A nanobody against a Fic-like C-terminal domain

The target was a Fic-like C-terminal domain protein from Bacillota, shown here as what may be a single domain: MGEDENNKGAINESVQKLLNVMGNESLPLIEIMRRLNLSHKPTFRKNYLLPALNLQLIEMTIPDKPNSRNQKYRKRT

The starting binder was a nanobody of 114 residues: QVQLVESGGGLVQAEGSLRLSCLVSGDTEFVLLIGWYRQAPGKQREFVARIDLYGRTTYADSVRGRFTISKDNSKKTLYLQMGSLQPEDTAVYYCRLLGFGDYWGQGTQVTVSS

Computed backbone of the complex, before any changes:
């Protein structure tokens, strides 16, 4: 089946790329996207950011306001 | 597109219990920040409870100790267990998902009779 297994595989690669560019920094969304050479926020959120958050591999610095303009993201240790 | 559908409202006697459900369909934002609001006749909508990505819960003072919020991420369903209900809990209860977008359900009526 090309549905769930392929999607899970792609998400794993995208999440790994996201983790690699973040290092040990707290970064705003736009900087993470810049490092990944991505310009389309909805695609980044769906395929990179949300999967990494759902797996709890990264965290928001302002979790009570997910869409805050001051929001940053960092790896969870 | 994200849709939120509440269910479980109804008529209940004072001191009774009721469980509300909110089914979220569509996007994967369900896990970010989701909660309940309510609006009584002639009053402004007020916050009731919310639960975040990490399972941390926050309650309005008026419901603390009587209501319990929970969620099932695999079913994309938010719950509100309401106990010790009083007539002042009578309201339309709304589910709200605050993720990257801001989404509301249609509401479900809860009526607590004396």
């Amino acid at each position: 089946m090309g549905e769930d297994e392929n999607n899970k595989g792609a998400i794993n690669e995208s999440v790994q790329k996201l983790l690699n560019v973040m290092g040990n920094e707290s970064l705003p969304l736009i900087e993470i996207m810049r490092r990944l050479n991505l310009s389309h926020k909805p695609t980044f959120r769906k395929n990179y950011l949300l999967p990494a958050l759902n797996l709890q591999l990264i965290e928001m610095t302002i979790p009570d306001k997910p869409n805050s303009r001051n929001q940053k993201y960092r790896k969870r240790t | 597109q994200v849709q939120l559908v509440e269910s479980g409202g109804g008529l209940v006697q004072a001191e009774g219990s009721l469980r509300l459900s909110c089914l979220v369909s569509g996007d994967t934002e369900f896990v970010l920040l989701i909660g309940w609001y309510r609006q009584a006749p002639g009053k402004q909508r007020e916050f009731v409870a919310r639960i975040d990505l990490y399972g941390r819960t926050t309650y309005a003072d008026s419901v603390r100790g009587r209501f319990t919020i929970s969620k099932d991420n695999s079913k994309k369903t938010l719950y509100l267990q309401m106990g010790s209900l009083q007539p002042e809990d009578t309201a339309v209860y709304y589910c709200r998902l605050l993720g990257f977008g801001d989404y509301w359900g249609q509401g479900t009526q809860v009526t607590v009779s004396s």

The site combined a helical surface (P42, R45, L49, L50, L53, N54), two strand residues (M60, Y73) and a loop (P63, D64, P66, N67). Numbering runs sequentially along each chain, without an antibody scheme. All structures and binding effects described here were computed, not measured.

Each trial applied a script's choice of substitutions to the current lead, initially the starting nanobody, and was compared with it. Substitutions always refer to the binder.

Trial 1 made T57I+F100W. T57 in CDR2 had no stable contact, while F100 in CDR3 lay against the target's R45, L49 and L50. Predicted affinity fell. The variant could not be placed reliably on the target, so neither the larger ring nor the lost threonine hydroxyl could be singled out.

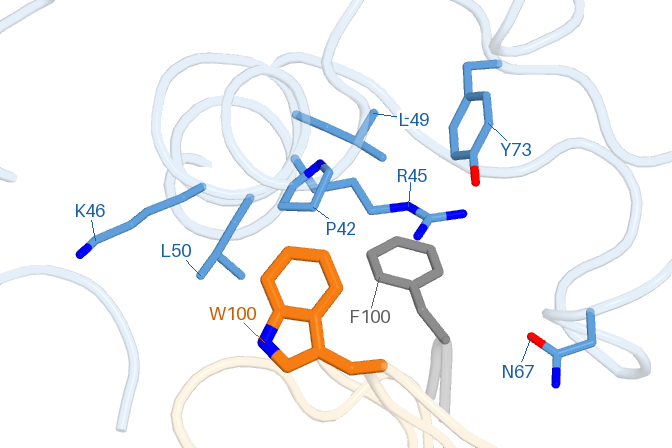
F100W beside target R45, L49, L50 and Y73, with the old side chain in gray, the new one in orange and target residues in blue. These views use one predicted model apiece and draw its polar contacts as dashes; the discussion ignores those that don't recur across predictions.

Trial 2 tried R56Y+G99A. R56 in CDR2 grazed the target's P63 and D64, and G99 in CDR3 grazed its P66 and N67. The pair came out far behind in the prediction, with no dependable binding geometry. Losing a positive charge near the acidic D64 may have contributed.

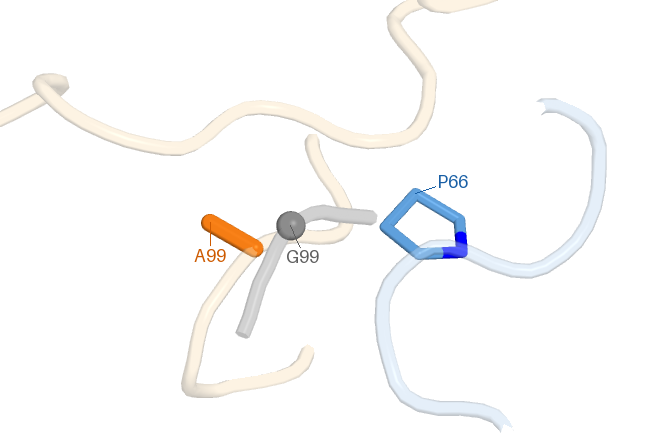
G99A near target P66, with the variant laid onto the earlier design's pose.

In trial 3, L33A+L98E changed a CDR1 leucine resting on the target's D64 and P66, and a CDR3 leucine at the edge of P66 and N67. Predicted affinity dropped steeply, and the binder's position was uncertain. Both substitutions removed nonpolar surface near the proline, whose ring plausibly needed that cover.

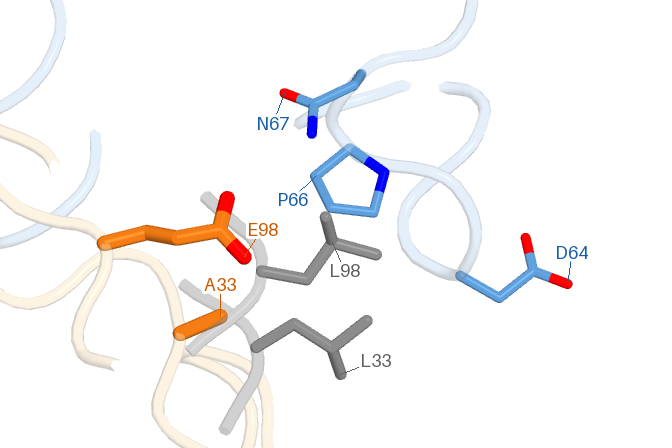
L33A+L98E with target D64, P66 and N67.

Trial 4 combined Y54G+T57I+L98M+G99E. Y54 in CDR2 lay against the target's E59 and R76 and hydrogen-bonded to its M60 backbone. T57 had no regular partner, and L98 and G99 only brushed the target loop. The variant was far inferior by the score and had no clear placement. Glycine could not reproduce the tyrosine's side-chain contacts, but the cause could have lain with any of the substitutions.

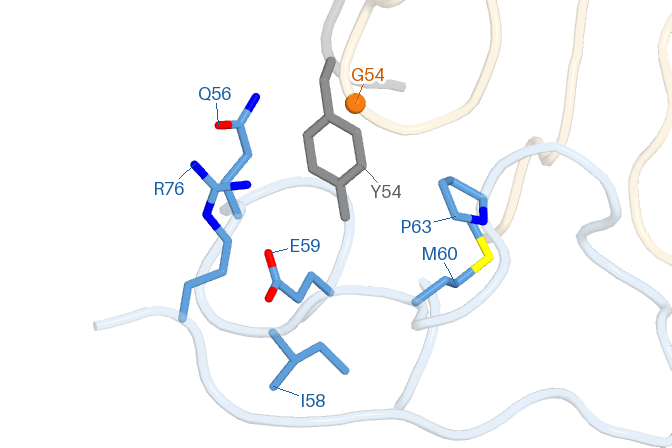
Y54G near target E59, M60 and R76, with the variant laid onto the earlier design's pose.

Trial 5, R50I+R56F, replaced two CDR2 arginines. Both lightly touched the target's D64, and R56 also reached P63. Predicted affinity fell sharply, leaving no trustworthy model of the complex. Even with so little direct contact, these positive charges may have made the acidic patch easier to approach.

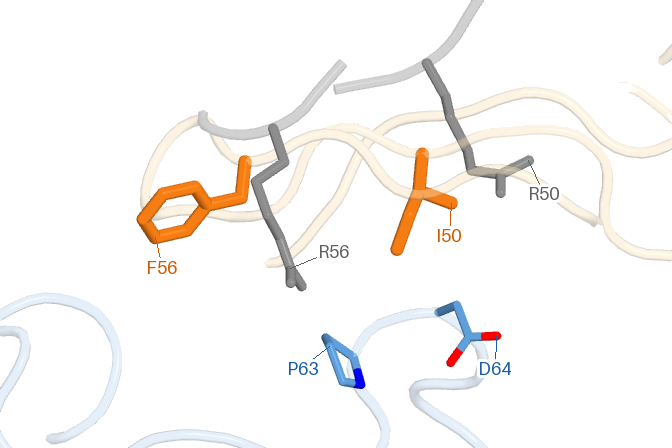
R50I+R56F beside target P63 and D64.

Trial 6 rewrote part of CDR1 with E29L+V31N+L32F+L33F. E29 skimmed the target's L50, V31 rested on N54, L32 on L50 and P66, and L33 on D64 and P66. The design finished far behind in the prediction, without a settled orientation. Neighbouring phenylalanines may have been too bulky around P66, though their effect was not isolated.

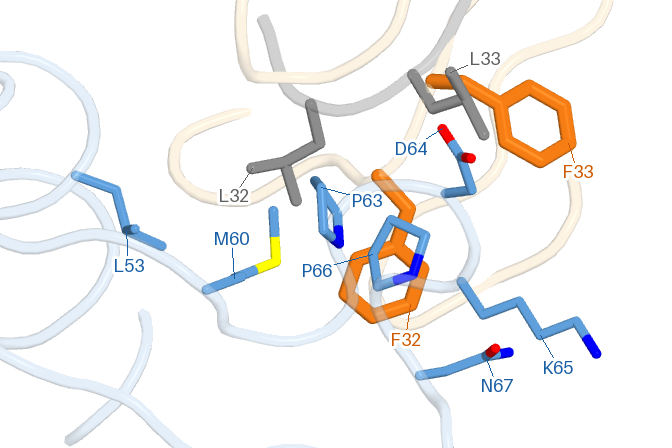
L32F+L33F near target M60, D64 and P66, with the variant laid onto the earlier design's pose.

Trial 7 introduced D27Q+L98V. D27 in CDR1 made no lasting contact, and L98 just reached the target's P66 and N67. By the score, the result was much inferior. No reliable complex emerged, and such sparse starting contacts did not explain the loss.

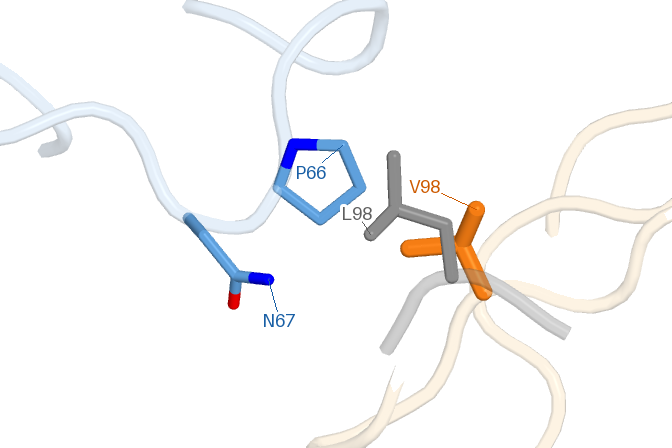
L98V beside target P66 and N67.

Trial 8 turned to CDR3 with G99R+F100L. G99 sat at the fringe of the target loop, and F100 covered the target's R45, L49 and L50. Predicted affinity fell a long way, and the binding mode was unresolved. Leucine may have covered the helical patch less well than a flat ring, or the added arginine may have been poorly accommodated.

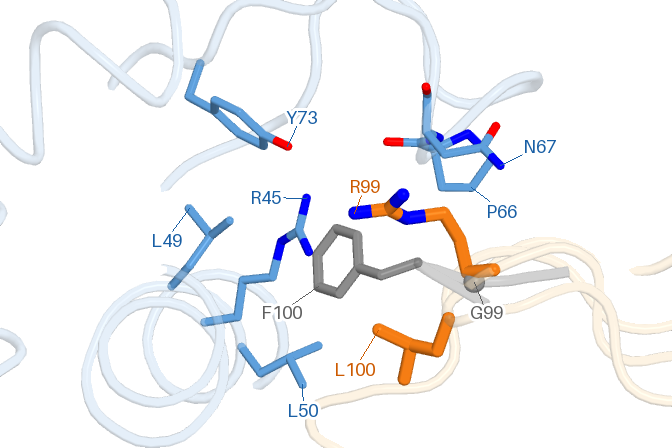
G99R+F100L near target R45, L49, L50 and P66, with the variant laid onto the earlier design's pose.

Trial 9 tested Y54F+G99S, changing the tyrosine that met the target's E59, M60 and R76, and the glycine beside P66 and N67. It came out far behind in the prediction and could not be positioned with confidence. Phenylalanine lacks a hydroxyl for hydrogen bonding and serine restricts the backbone more than glycine, but whether either mattered was unclear.

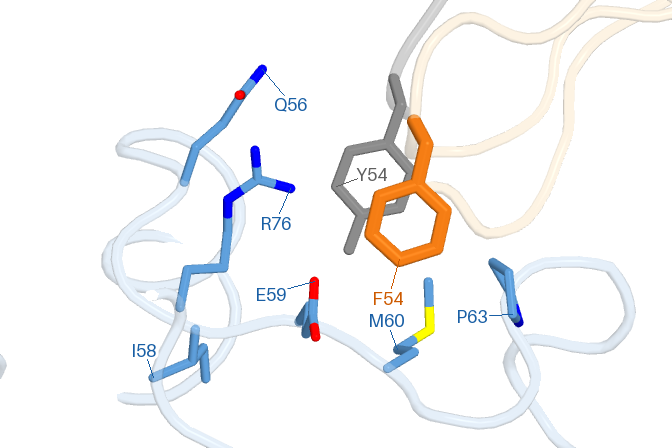
Y54F near target E59, M60 and R76, with the variant laid onto the earlier design's pose.

Trial 10 made D27S+L53G+G99N+F100L. The binder's L53, in CDR2, rested on the target's own L53, and F100 on R45, L49 and L50. G99 made only glancing contact, and D27 none that persisted. Predicted affinity was much lower, with no credible placement. Trimming two hydrophobic side chains that faced the helical surface was a plausible cause.

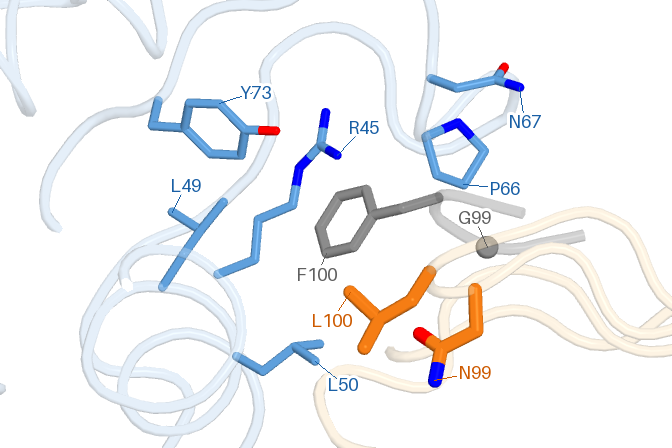
G99N+F100L near target R45, L49, L50 and P66, with the variant laid onto the earlier design's pose.

In trial 11, L33R+Y54W altered the leucine against the target's D64 and P66 and the tyrosine against E59 and R76. The variant was far inferior by the score, and its position remained uncertain. Arginine could in principle pair with D64, but its length and charge may have suited the adjacent proline poorly. The larger tryptophan was another possible cause.

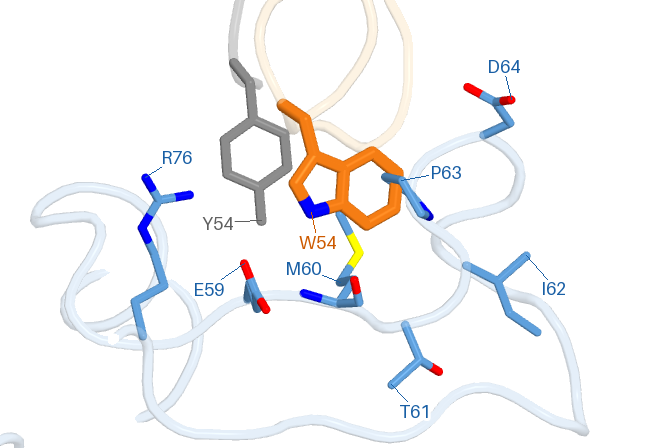
Y54W near target E59, M60 and R76.

Trial 12 paired L98M+F100W. L98 brushed the target's P66 and N67, and F100 lay on R45, L49 and L50. Predicted affinity rose, and this variant became the current lead. W100 kept the phenylalanine's partners, extended to the target's L53 and P66, and hydrogen-bonded to Y73. Its backbone also bonded to N67, while M98 only grazed P66.

Tryptophan's broad ring and its NH group probably suited this hydrophobic patch with a tyrosine at its rim. Yet F100W had lost ground alongside T57I in trial 1, and L98M had been part of trial 4's loss, so the accompanying substitutions evidently mattered.

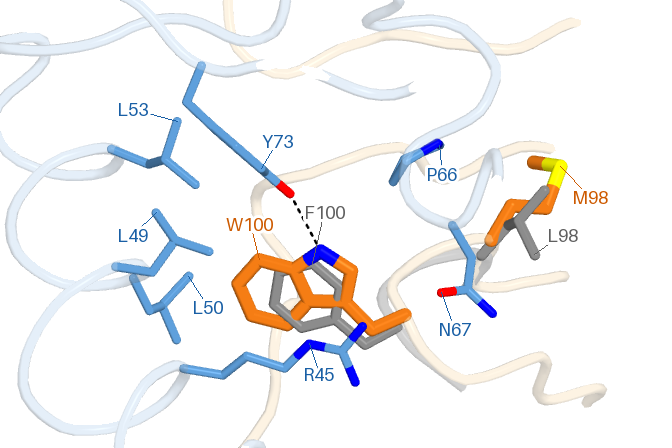
L98M+F100W with target R45, L49, L50, L53, P66, N67 and Y73.

Trial 13 applied F30A+D52L. F30 in CDR1 had no consistent contact. D52 in CDR2 just touched the target's P63, and in the starting model had sat near the like-charged D64. The variant came out ahead in the prediction, and both substitutions were carried forward. A30 now rested on the target's L50, and L52 on P63 and D64. Exchanging an acid for leucine plausibly eased repulsion and covered the proline, although F30A may have shared the credit.

Other contacts shifted too. The binder's L32 and L53 reached target M60, and Y54 left E59 and gained a hydrogen bond to the target's L53 backbone. W100 lost its contact with target L53 and its backbone bond to N67.

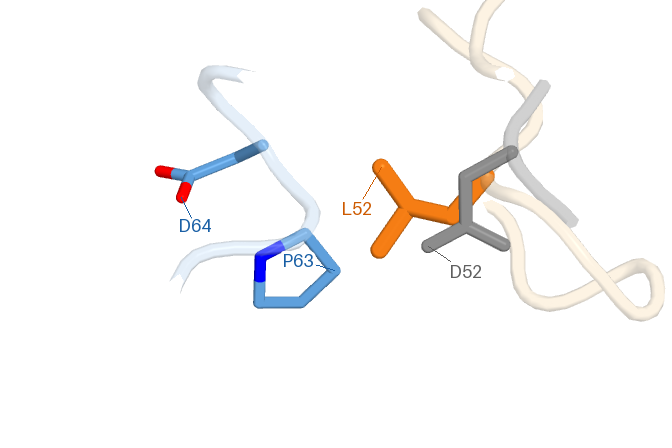
D52L beside target P63 and D64.

Trial 14 combined V31I+L33V+Y54N+G99D. In the current lead, V31 and G99 had no stable partners, and L33 lay on the target's D64 and P66. Y54 touched the target's L53, Q56 and R76 and hydrogen-bonded to the backbone of L53 and I58. This variant was superior by the score and took over as the current lead. V33 kept the leucine's partners, whereas I31, N54 and D99 made no persistent contact.

Elsewhere, the binder's E29 formed a salt bridge with target R45, and W100 regained target L53. The binder's L32 and L53 left M60, and M98 lost a contact with N67. The gain may have come from a reseating of the binder, and no single substitution could claim it. It also showed that the tyrosine at 54 and the glycine at 99 were replaceable in this combination.

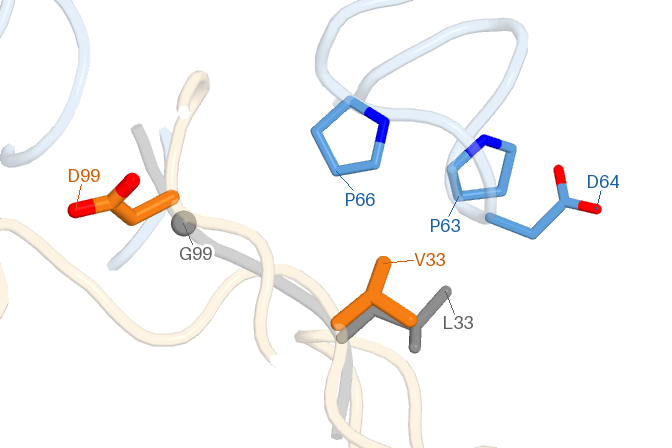
L33V+G99D with target P63, D64 and P66.

Trial 15 made L32F+L52A+L53I+G101S. L32 rested on the target's P66, L52 on P63 and D64, and the binder's L53 on target L53, while G101 in CDR3 grazed N67. Predicted affinity fell steeply, and no convincing complex was obtained. Enlarging one interface leucine, shortening another and moving the branch of a third may together have spoiled the fit.

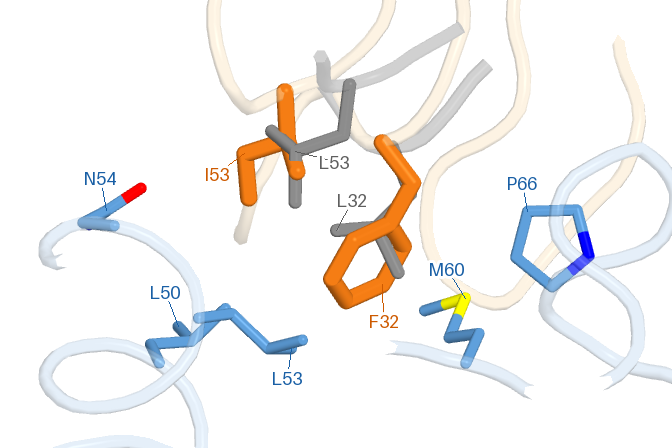
L32F+L53I with target L50, L53, N54, M60 and P66.

Trial 16 tried L32I+G101A, at the leucine on the target's P66 and the glycine bordering N67. It came out behind in the prediction. I32 kept P66 and added M60, but A101 had no regular contact and W100 lost target L53. A small shift of the tryptophan may have cost more than the new contact supplied.

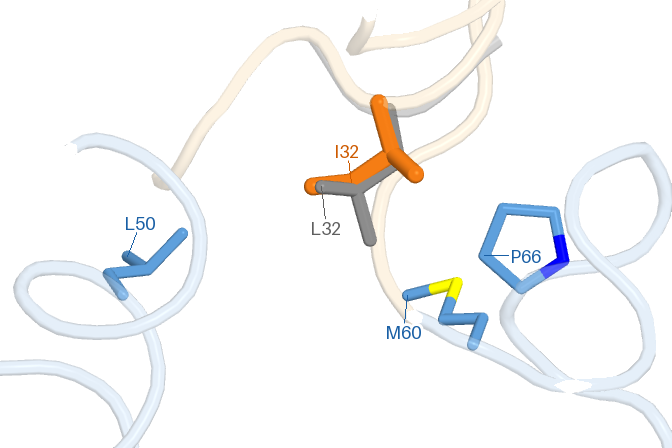
L32I beside target L50, M60 and P66.

Trial 17 made V33L+L52K. V33 lay against the target's D64 and P66, and L52 against P63 and D64. The variant was far inferior by the score. L33 touched the same residues as the valine, and K52 formed a salt bridge with D64 but gave up the packing on P63. An exposed ion pair may have been a poor exchange for nonpolar contact, though the return to leucine at 33 could also have contributed.

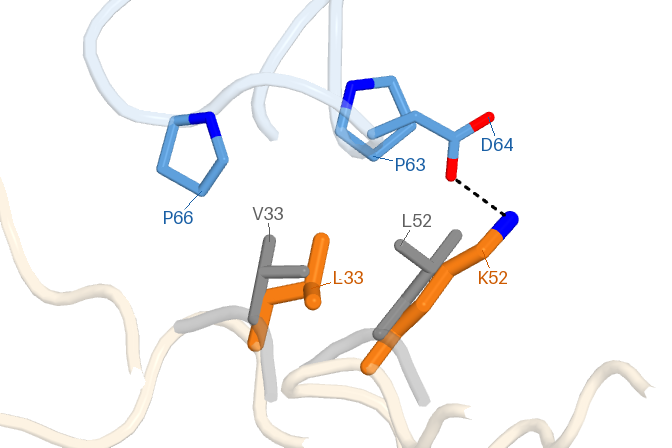
V33L+L52K with target P63, D64 and P66.

The best design overall came from trial 14 and carried F30A+V31I+L33V+D52L+Y54N+L98M+G99D+F100W. It was far ahead of the start in the prediction, with an interface modelled at moderate confidence.

Its sequence was: QVQLVESGGGLVQAEGSLRLSCLVSGDTEAILVIGWYRQAPGKQREFVARILLNGRTTYADSVRGRFTISKDNSKKTLYLQMGSLQPEDTAVYYCRLMDWGDYWGQGTQVTVSS

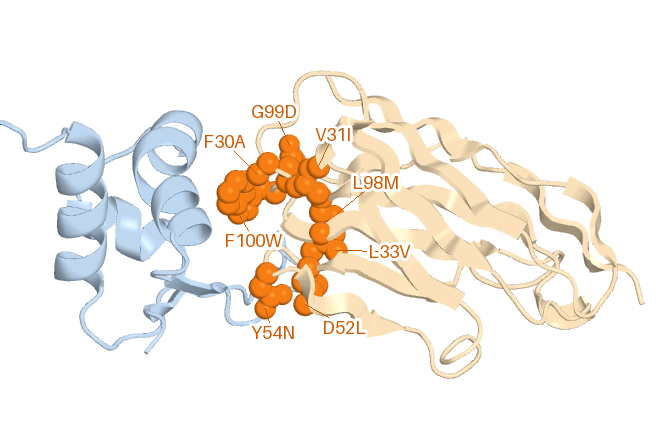
The whole final complex, with the target in pale blue, the binder in pale orange and side chains that differ from the start as orange spheres.

For this target, the predictions favored hydrophobic cover over both the helical patch and the proline-bearing loop. On the helical side, that meant a large aromatic at binder position 100, where tryptophan spanned the target's R45, L49, L50 and L53 and hydrogen-bonded to Y73. A small A30 against target L50 and the binder's L53 against target L53 completed the surface. On the loop, aliphatic L32, V33 and the flexible M98 surrounded the target's P66, while L52 covered P63 and D64. Charge fitted alongside this packing, with the binder's E29 paired to target R45 and its R50 to target D64.

The predictions disfavored designs with phenylalanine at 32, leucine at 100, glycine or isoleucine at 53, or alanine, phenylalanine or arginine at 33. They also went against designs lacking the CDR2 arginines, and preferred leucine at 52 to a charged or very small residue. Because every substitution was tested with others, these preferences are inferences from combinations, and actual binding remains unknown.